# Mutating a minibinder against the Holliday junction helicase RuvA

The target, RuvA from Lactobacillaceae: MYEFMDGKVVEVTPAYIVLLVNGIGYLIYTADPYRFEVDQDRTVRVYIYQAVSDSAMLLYGFYESADKKLFEKLINVSGIGPKSALAILAGKDRGGLISAINNKDVKFLTRFPGVGKKLRSRLSWIFKEKWRI

The starting binder, 63 residues long: SRALRIVDRLEHAGYIFIIAAYNKERRGLISERTRERLVQIGNRFLDRLDDAEDYLEALEANQ

The predicted pose of the binder on its target:
């Protein structure tokens, strides 16, 4: 399981970077790719979340360790997967997001991009179930 | 199933589309109004894929 990668940024796109590590170009999805610059003379550390499913192994990357920790808090909310969490982090309101996670404010979370009707339904149900106990 | 894997790949594209819209706005490549419209389109696309996934899961549960 990759914790981070040290390498050189060789491509930046609106949704991913390519990090060159010992001759291997890793495609890494990230919420804020433009914090990275293409620079083959500079080694950078990218913090990694490795997602493995039946259909793919994907790399999600973060400029700072704190960004990765926020991402991990999001995916710990039942019904939020890595893709949804990345889309939420690509949005604007990180401070309100942190508060919503800490307070389990489901209604606030439904305002972020990538939170469709299926996730809204799951979050509402989970919130009701928790309080029934 | 192949159909559910296709839905998964399309969902991936929908999320990438939304992420790209926000980042293009940050770079000044599109306006906030354009970004709002693109994100709305992406969300509608994801909602339709949720519907398709539900239908396909119901079909496969009967096999």
């Amino acid at each position: 399981m990759y914790e981070f990668m040290d390498g050189k940024v060789v491509e930046v796109t609106p949704a991913y970077i390519v990090l060159l590590v010992n001759g291997i170009g890793y495609l890494i999805y990230t919420a804020d790719p433009y914090r990275f610059e293409v620079d083959q003379d500079r080694t950078v550390r990218v913090y990694i979340y490795q997602a493995v499913s039946d259909s793919a192994m994907l790399l999600y990357g973060f400029y700072e360790s704190a960004d990765k920790k926020l991402f991990e808090k999001l995916i710990n909310v039942s019904g939020i997967g890595p893709k949804s969490a990345l889309a939420i982090l690509a949005g604007k309101d990180r401070g309100g997001l942190i508060s919503a996670i800490n307070n389990k404010d489901v209604k606030f979370l439904t305002r972020f991009p990538g939170v469709g009707k299926k996730l809204r339904s799951r979050l509402s149900w989970i919130f009701k179930e928790k309080w029934r106990i | 199933s192949r159909a559910l894997r296709i839905v998964d790949r399309l969902e991936h594209a929908g999320y990438i589309f939304i992420i790209a819209a926000y980042n293009k706005e940050r770079r000044g490549l599109i306006s906030e109004r354009t970004r709002e419209r693109l994100v709305q389109i992406g969300n509608r696309f994801l909602d339709r894929l949720d519907d398709a996934e539900d239908y396909l899961e119901a079909l496969e549960a009967n096999q």

The binder's first helix lies along a largely nonpolar target surface formed by P14, A15, Y29 and helical L86, A87 and A90, with K83 and K92 at its edges. The second helix meets the target's P113–G116 loop and the basic residues K117, K118 and R120.

Every structure and effect here is computed, and none comes from a binding measurement. Each mutant is compared with the reference, the best design up to that point. Mutated positions always belong to the binder.

## E25->H

Predicted affinity falls with E25->H. The glutamate forms a salt bridge with target K92, whereas the mostly neutral histidine finds no lasting partner. Losing that charge pair is the likely cost, although salt bridges elsewhere shift too.

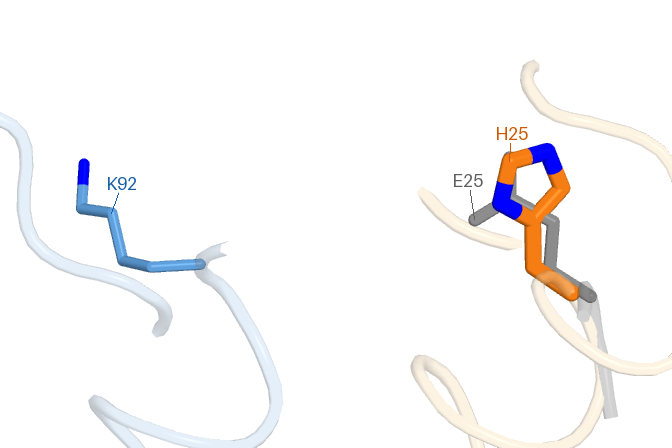
E25->H beside K92, with the old side chain in gray, the new one in orange and the target in blue. Only one of the repeated predictions is pictured each time, with dashes for its possible hydrogen bonds; the text goes by what most predictions agree on, which may be fewer bonds.

## E25->D

E25->D is strongly disfavored by the calculation, and the binder can no longer be placed reliably. Aspartate keeps the charge but is one carbon shorter, so reaching target K92 may require glutamate's length. Why it fares worse than histidine is unclear.

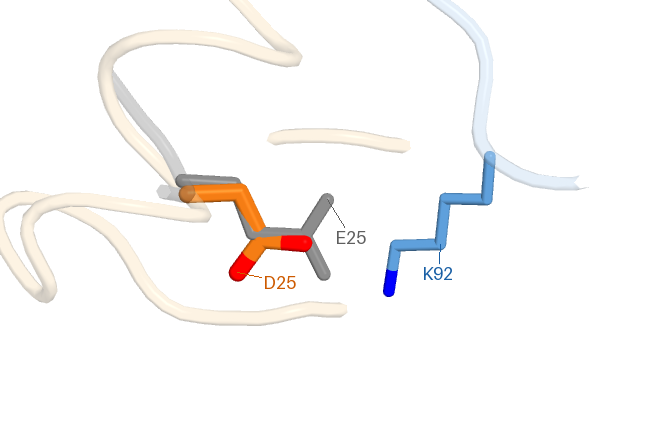
E25->D near K92, overlaid on the reference pose.

## Y22->A and D47->F

Together, Y22->A and D47->F send predicted affinity sharply down, leaving no dependable model of the complex. Alanine lacks the ring that covers target A90, G91 and P113, and phenylalanine cannot reproduce the hydrogen bond from D47 to the backbone of target K117. Either loss could be responsible.

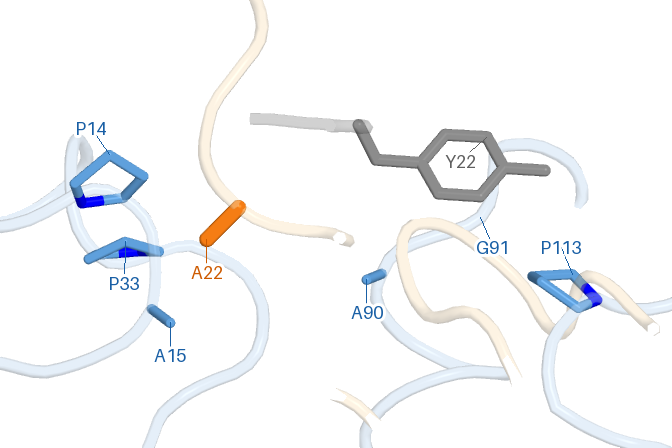
Y22->A near target A90, G91 and P113, superimposed on the reference pose.

## N23->E

The calculation strongly disfavors N23->E and settles on no clear binding mode. N23 hydrogen-bonds to the backbone of target P14 and A31 while resting against P33 and Y34. Glutamate is longer, charged and unable to donate a hydrogen bond, which probably spoils this close fit.

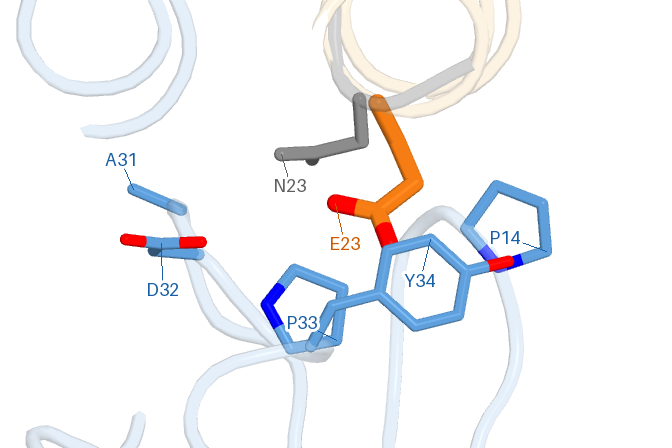
N23->E among target P14, A31, P33 and Y34, overlaid on the reference pose.

## D8->E, I19->A and R48->Y

Predicted affinity drops steeply for D8->E, I19->A and R48->Y, and the binder's placement becomes uncertain. D8 has no stable contact, and R48 sits near the like charge of target K117. I19 nestles among target A15, L86, A87 and A90, where alanine could leave a cavity, but the mutant does not isolate that effect.

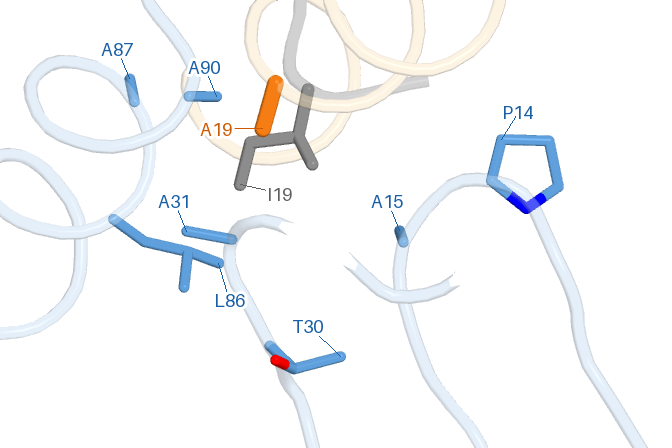
I19->A among target A15, L86, A87 and A90.

## Y22->F, R26->K and D47->Y

The combination of Y22->F, R26->K and D47->Y is heavily disfavored by the calculation, with no trustworthy pose. Phenylalanine keeps the ring, but lysine may not match the arginine's hydrogen bonds to the backbone of target A90 and G91. Tyrosine also displaces the aspartate that holds the backbone of target K117, so the cause is ambiguous.

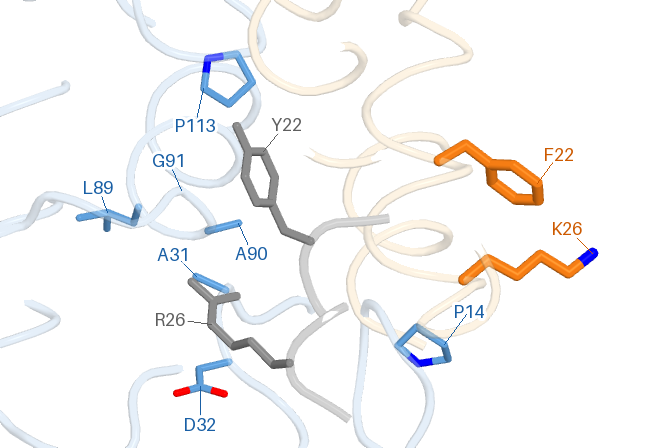
Y22->F and R26->K near target A90, G91 and P113, placed on the reference pose.

## D8->P and N23->A

With D8->P and N23->A, predicted affinity falls a long way and the docking is unresolved. Alanine gives up the hydrogen bonds to target P14 and A31. Proline replaces a residue with no regular partner, but could distort the first helix.

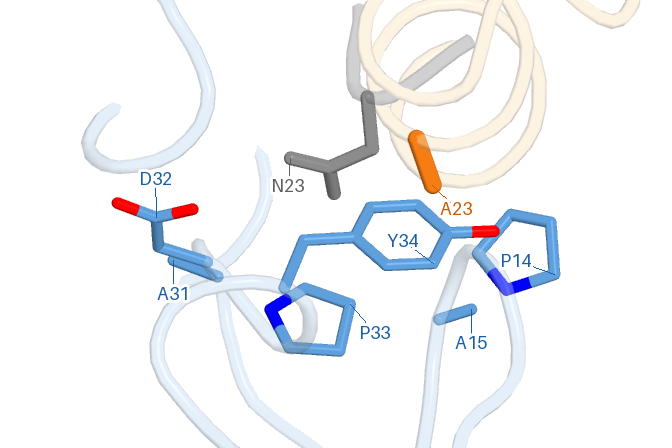
N23->A near target P14, A31 and Y34, overlaid on the reference pose.

## R26->W, R35->W and D47->L

The calculation weighs heavily against R26->W, R35->W and D47->L, yielding no reliable complex. Replacing R35 removes a like charge near target K92. Any relief is presumably outweighed by the added bulk or by losing the hydrogen bonds that R26 and D47 make to target backbone.

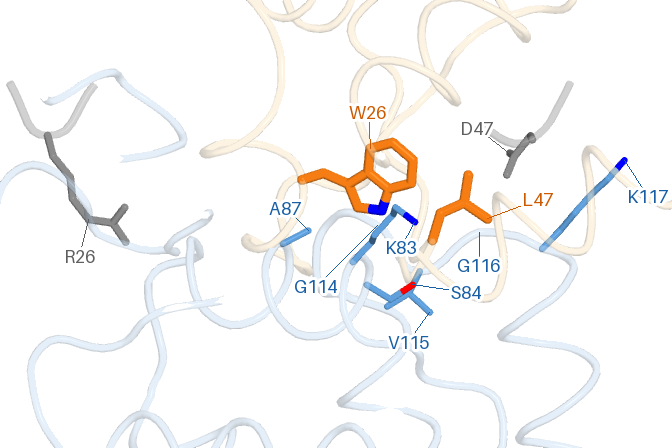
R26->W and D47->L on the reference pose, with target A87 and G114–K117 drawn.

## I16->V and N43->S

Predicted affinity is essentially unchanged by I16->V and N43->S. Valine still touches target Y29 but not A15. Serine loses the hydrogen bond to the backbone of target G114 and only grazes V115, G116 and R120. New contacts from binder Y15, V39 and L46 to target P113 and V115 may compensate. The starting design remains the reference.

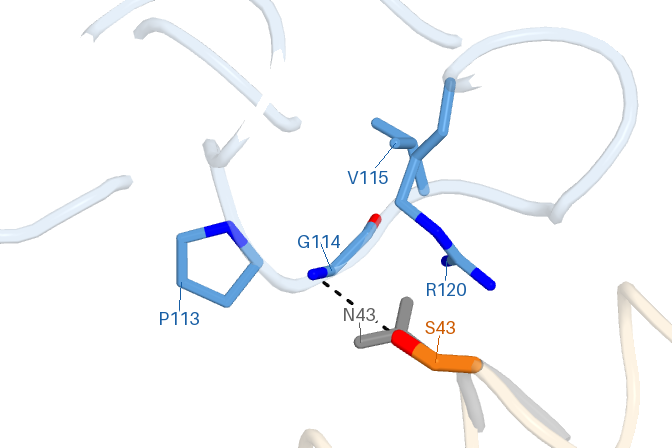
N43->S beside target G114, V115 and R120.

## A20->V, R26->K and E53->P

A large fall in predicted affinity follows A20->V, R26->K and E53->P, and no pose is convincing. Valine adds bulk where alanine just brushes target P14, and lysine again alters a hydrogen-bond donor. Proline removes the salt bridge to target K118 and may bend the second helix. These effects cannot be separated.

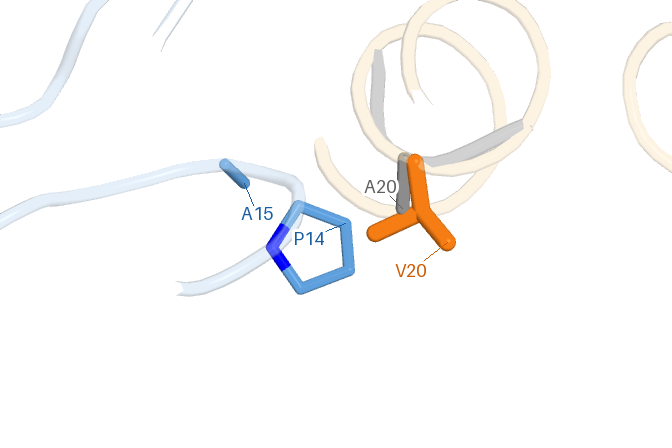
A20->V next to target P14 and A15, superimposed on the reference pose.

## I16->M and A20->S

I16->M with A20->S is favored by the calculation, and this mutant becomes the reference. Methionine contacts target A15 and Y29 just as isoleucine does, while serine lightly touches A15 as well as P14. A flexible side chain beside a small one may fit this surface better, but the contacts change too little to explain the gain.

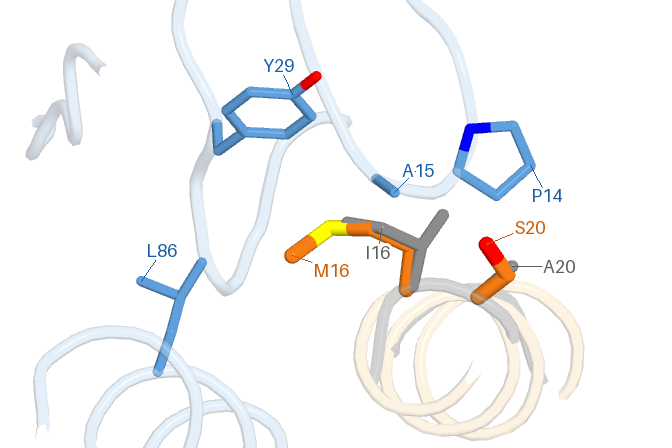
I16->M and A20->S against target P14, A15, Y29 and L86.

## D47->S

On its own, D47->S makes predicted affinity fall sharply and leaves the pose in doubt. In the current reference, D47 lies against target K117, hydrogen-bonds to its backbone and forms a salt bridge with R120. Short, neutral serine probably cannot do both jobs.

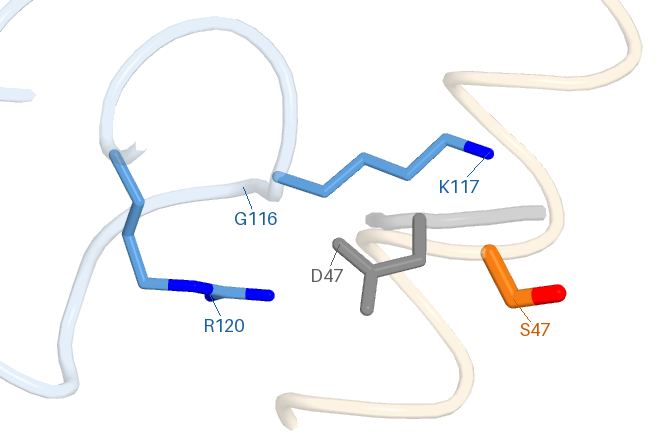
D47->S near target K117 and R120, overlaid on the reference pose.

## S20->L, R27->Q and D47->N

S20->L, R27->Q and D47->N are strongly disfavored by the calculation, which finds no secure placement. Leucine may crowd target P14 and A15, and glutamine shortens the side chain lying on Y34. Asparagine keeps aspartate's shape without the charge for target R120, a plausible but unisolated cause.

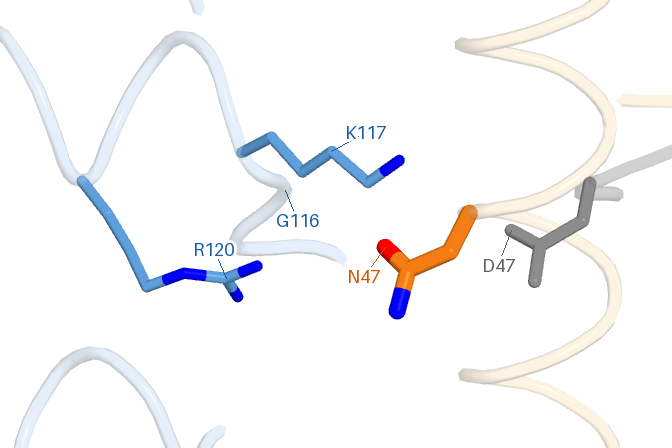
D47->N beside target G116, K117 and R120.

## I19->V

Predicted affinity rises with I19->V, which is carried into the reference. Valine keeps the contacts with target A15, L86, A87 and A90 despite being one carbon smaller. Nearby, binder D8 and E11 gain contacts with target K83, and H12 loses a hydrogen bond to target Y29 but meets L58. Valine may fill the patch adequately while letting the helix settle differently.

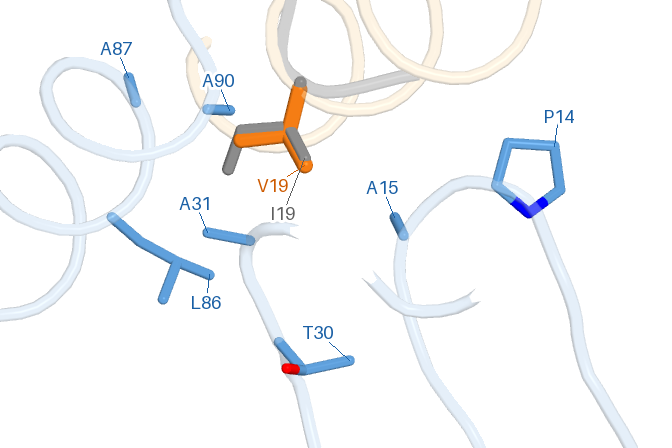
I19->V among target A15, L86, A87 and A90.

## E11->Q, K24->L and N43->T

The calculation favors E11->Q, K24->L and N43->T, and all three enter the reference. Glutamine stays against target K83 without the salt bridge, and leucine offers P14 a wholly nonpolar neighbor. Threonine hydrogen-bonds to the backbone of target G114, where asparagine in the preceding reference bonds to V115. Binder Y15 also gains contact with V115 and a hydrogen bond to G116. A closer fit to this loop may help, though no single mutation can be credited.

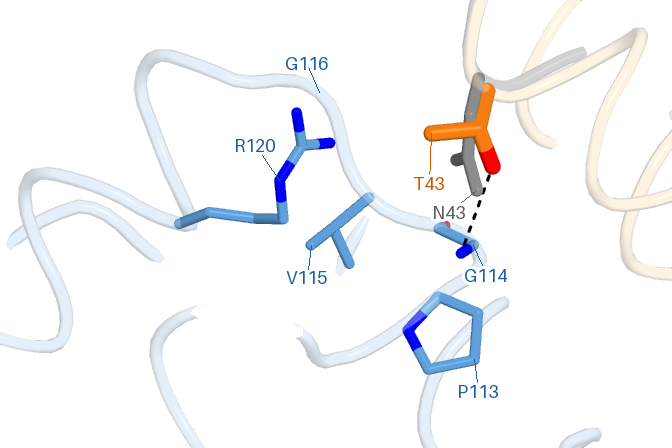
N43->T along the target loop from P113 to G116.

## Y15->D

Y15->D lowers predicted affinity greatly. The tyrosine spans target K83, S84, A87 and V115 and hydrogen-bonds to the backbone of G116. Aspartate retains only K83 and A87. A negative charge near the lysine apparently cannot replace a ring that links the target's helix and loop.

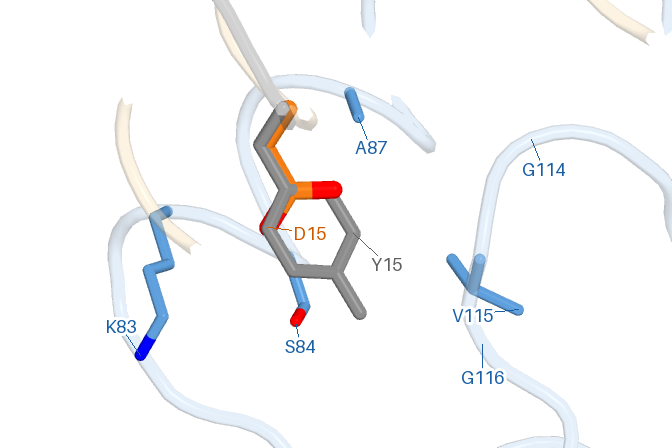
Y15->D between target K83, S84 and A87 and the G114–G116 loop.

## R26->H and D47->E

The pair R26->H and D47->E is strongly disfavored by the calculation. Histidine touches target K92 but loses the hydrogen bond to the backbone of A90. Glutamate keeps the salt bridge to target R120 yet lets go of K117, suggesting that length matters here alongside charge. Contacts around binder H12 also shift, so the cost may be shared.

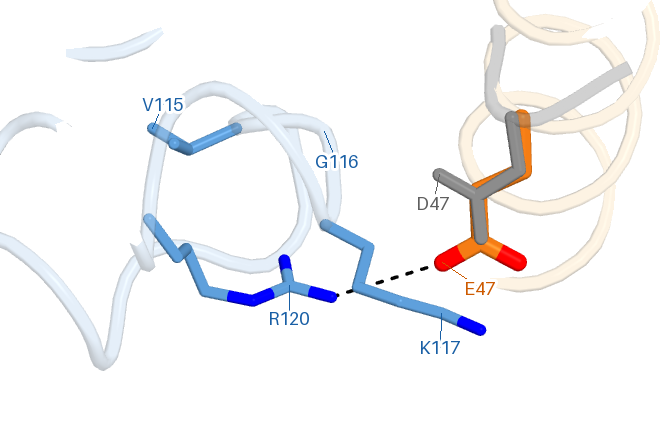
D47->E near target G116, K117 and R120.

## I18->Y and T43->Y

Predicted affinity falls steeply under I18->Y and T43->Y. Both positions keep their contacts with target G114, while Y18 adds A87 and Y43 adds P113. The contacts do not account for the result, though two large rings may crowd the loop.

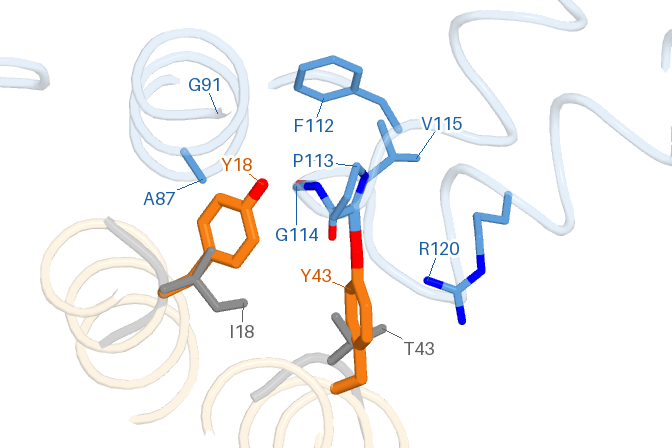
I18->Y and T43->Y around target A87, P113 and G114.

## R2->E, Q11->E and A58->E

R2->E, Q11->E and A58->E are disfavored by the calculation, so the reference stands. E11 restores the salt bridge to target K83, while positions 2 and 58 have no persistent target contact before or after. The contacts leave the decline unexplained, but extra acidity evidently does not guarantee a predicted gain.

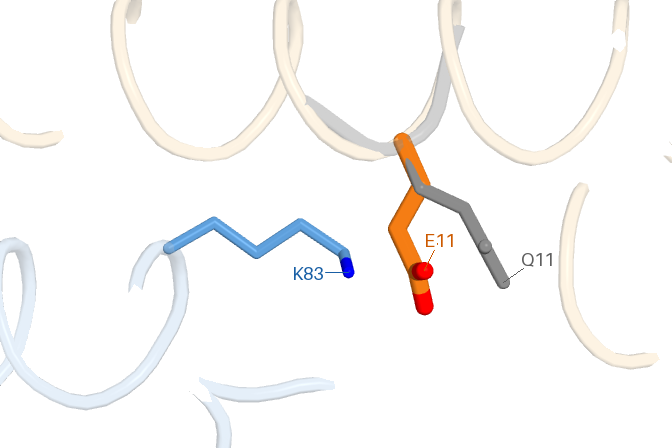
Q11->E beside target K83.

## The resulting design

The best design overall: SRALRIVDRLQHAGYMFIVSAYNLERRGLISERTRERLVQIGTRFLDRLDDAEDYLEALEANQ

It carries E11->Q, I16->M, I19->V, A20->S, K24->L and N43->T. The calculation favors it by a wide margin over the start and models its interface with confidence.

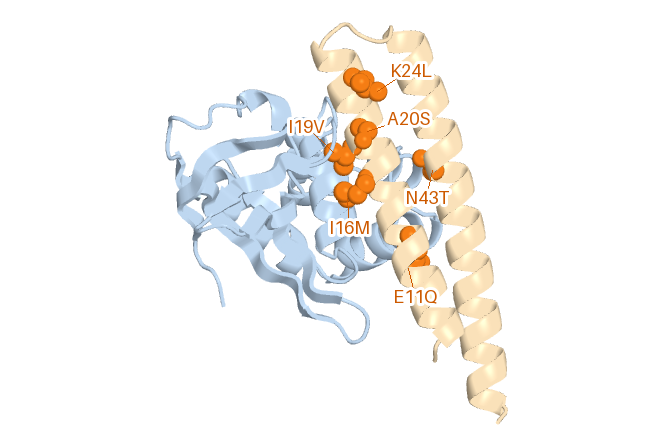
The final complex, with the target in pale blue, the binder in pale orange and the mutated side chains as orange spheres.

## What the predictions favor against RuvA

On the first helix, the predictions favor tyrosine at 15 to span target S84 and the loop at V115 and G116, and compact, nonpolar valine at 19 against L86, A87 and A90. Asparagine at 23 suits the backbone of target P14 and A31, and glutamate at 25 reaches K92. Y22 and R26 beside target A90 look worth keeping, although neither is tested alone.

On the second helix, aspartate at 47 appears to supply both the charge for target R120 and the geometry for the K117 backbone. Binder D51, E53 and D54 pair with target K117 and K118 in the model. Threonine at 43 is favored only as part of a group with Q11 and L24, and methionine at 16 only together with serine at 20.

The predictions argue against shortening E25, trading the Y15 ring for an acid, or replacing N23 or D47. Combinations that bring bulk to 18, 20 or 43, or proline into a helix, also fare poorly. An added salt bridge or contact is not enough by itself, and the favored mutants fine-tune the fit while preserving the polar anchors at 23, 25 and 47.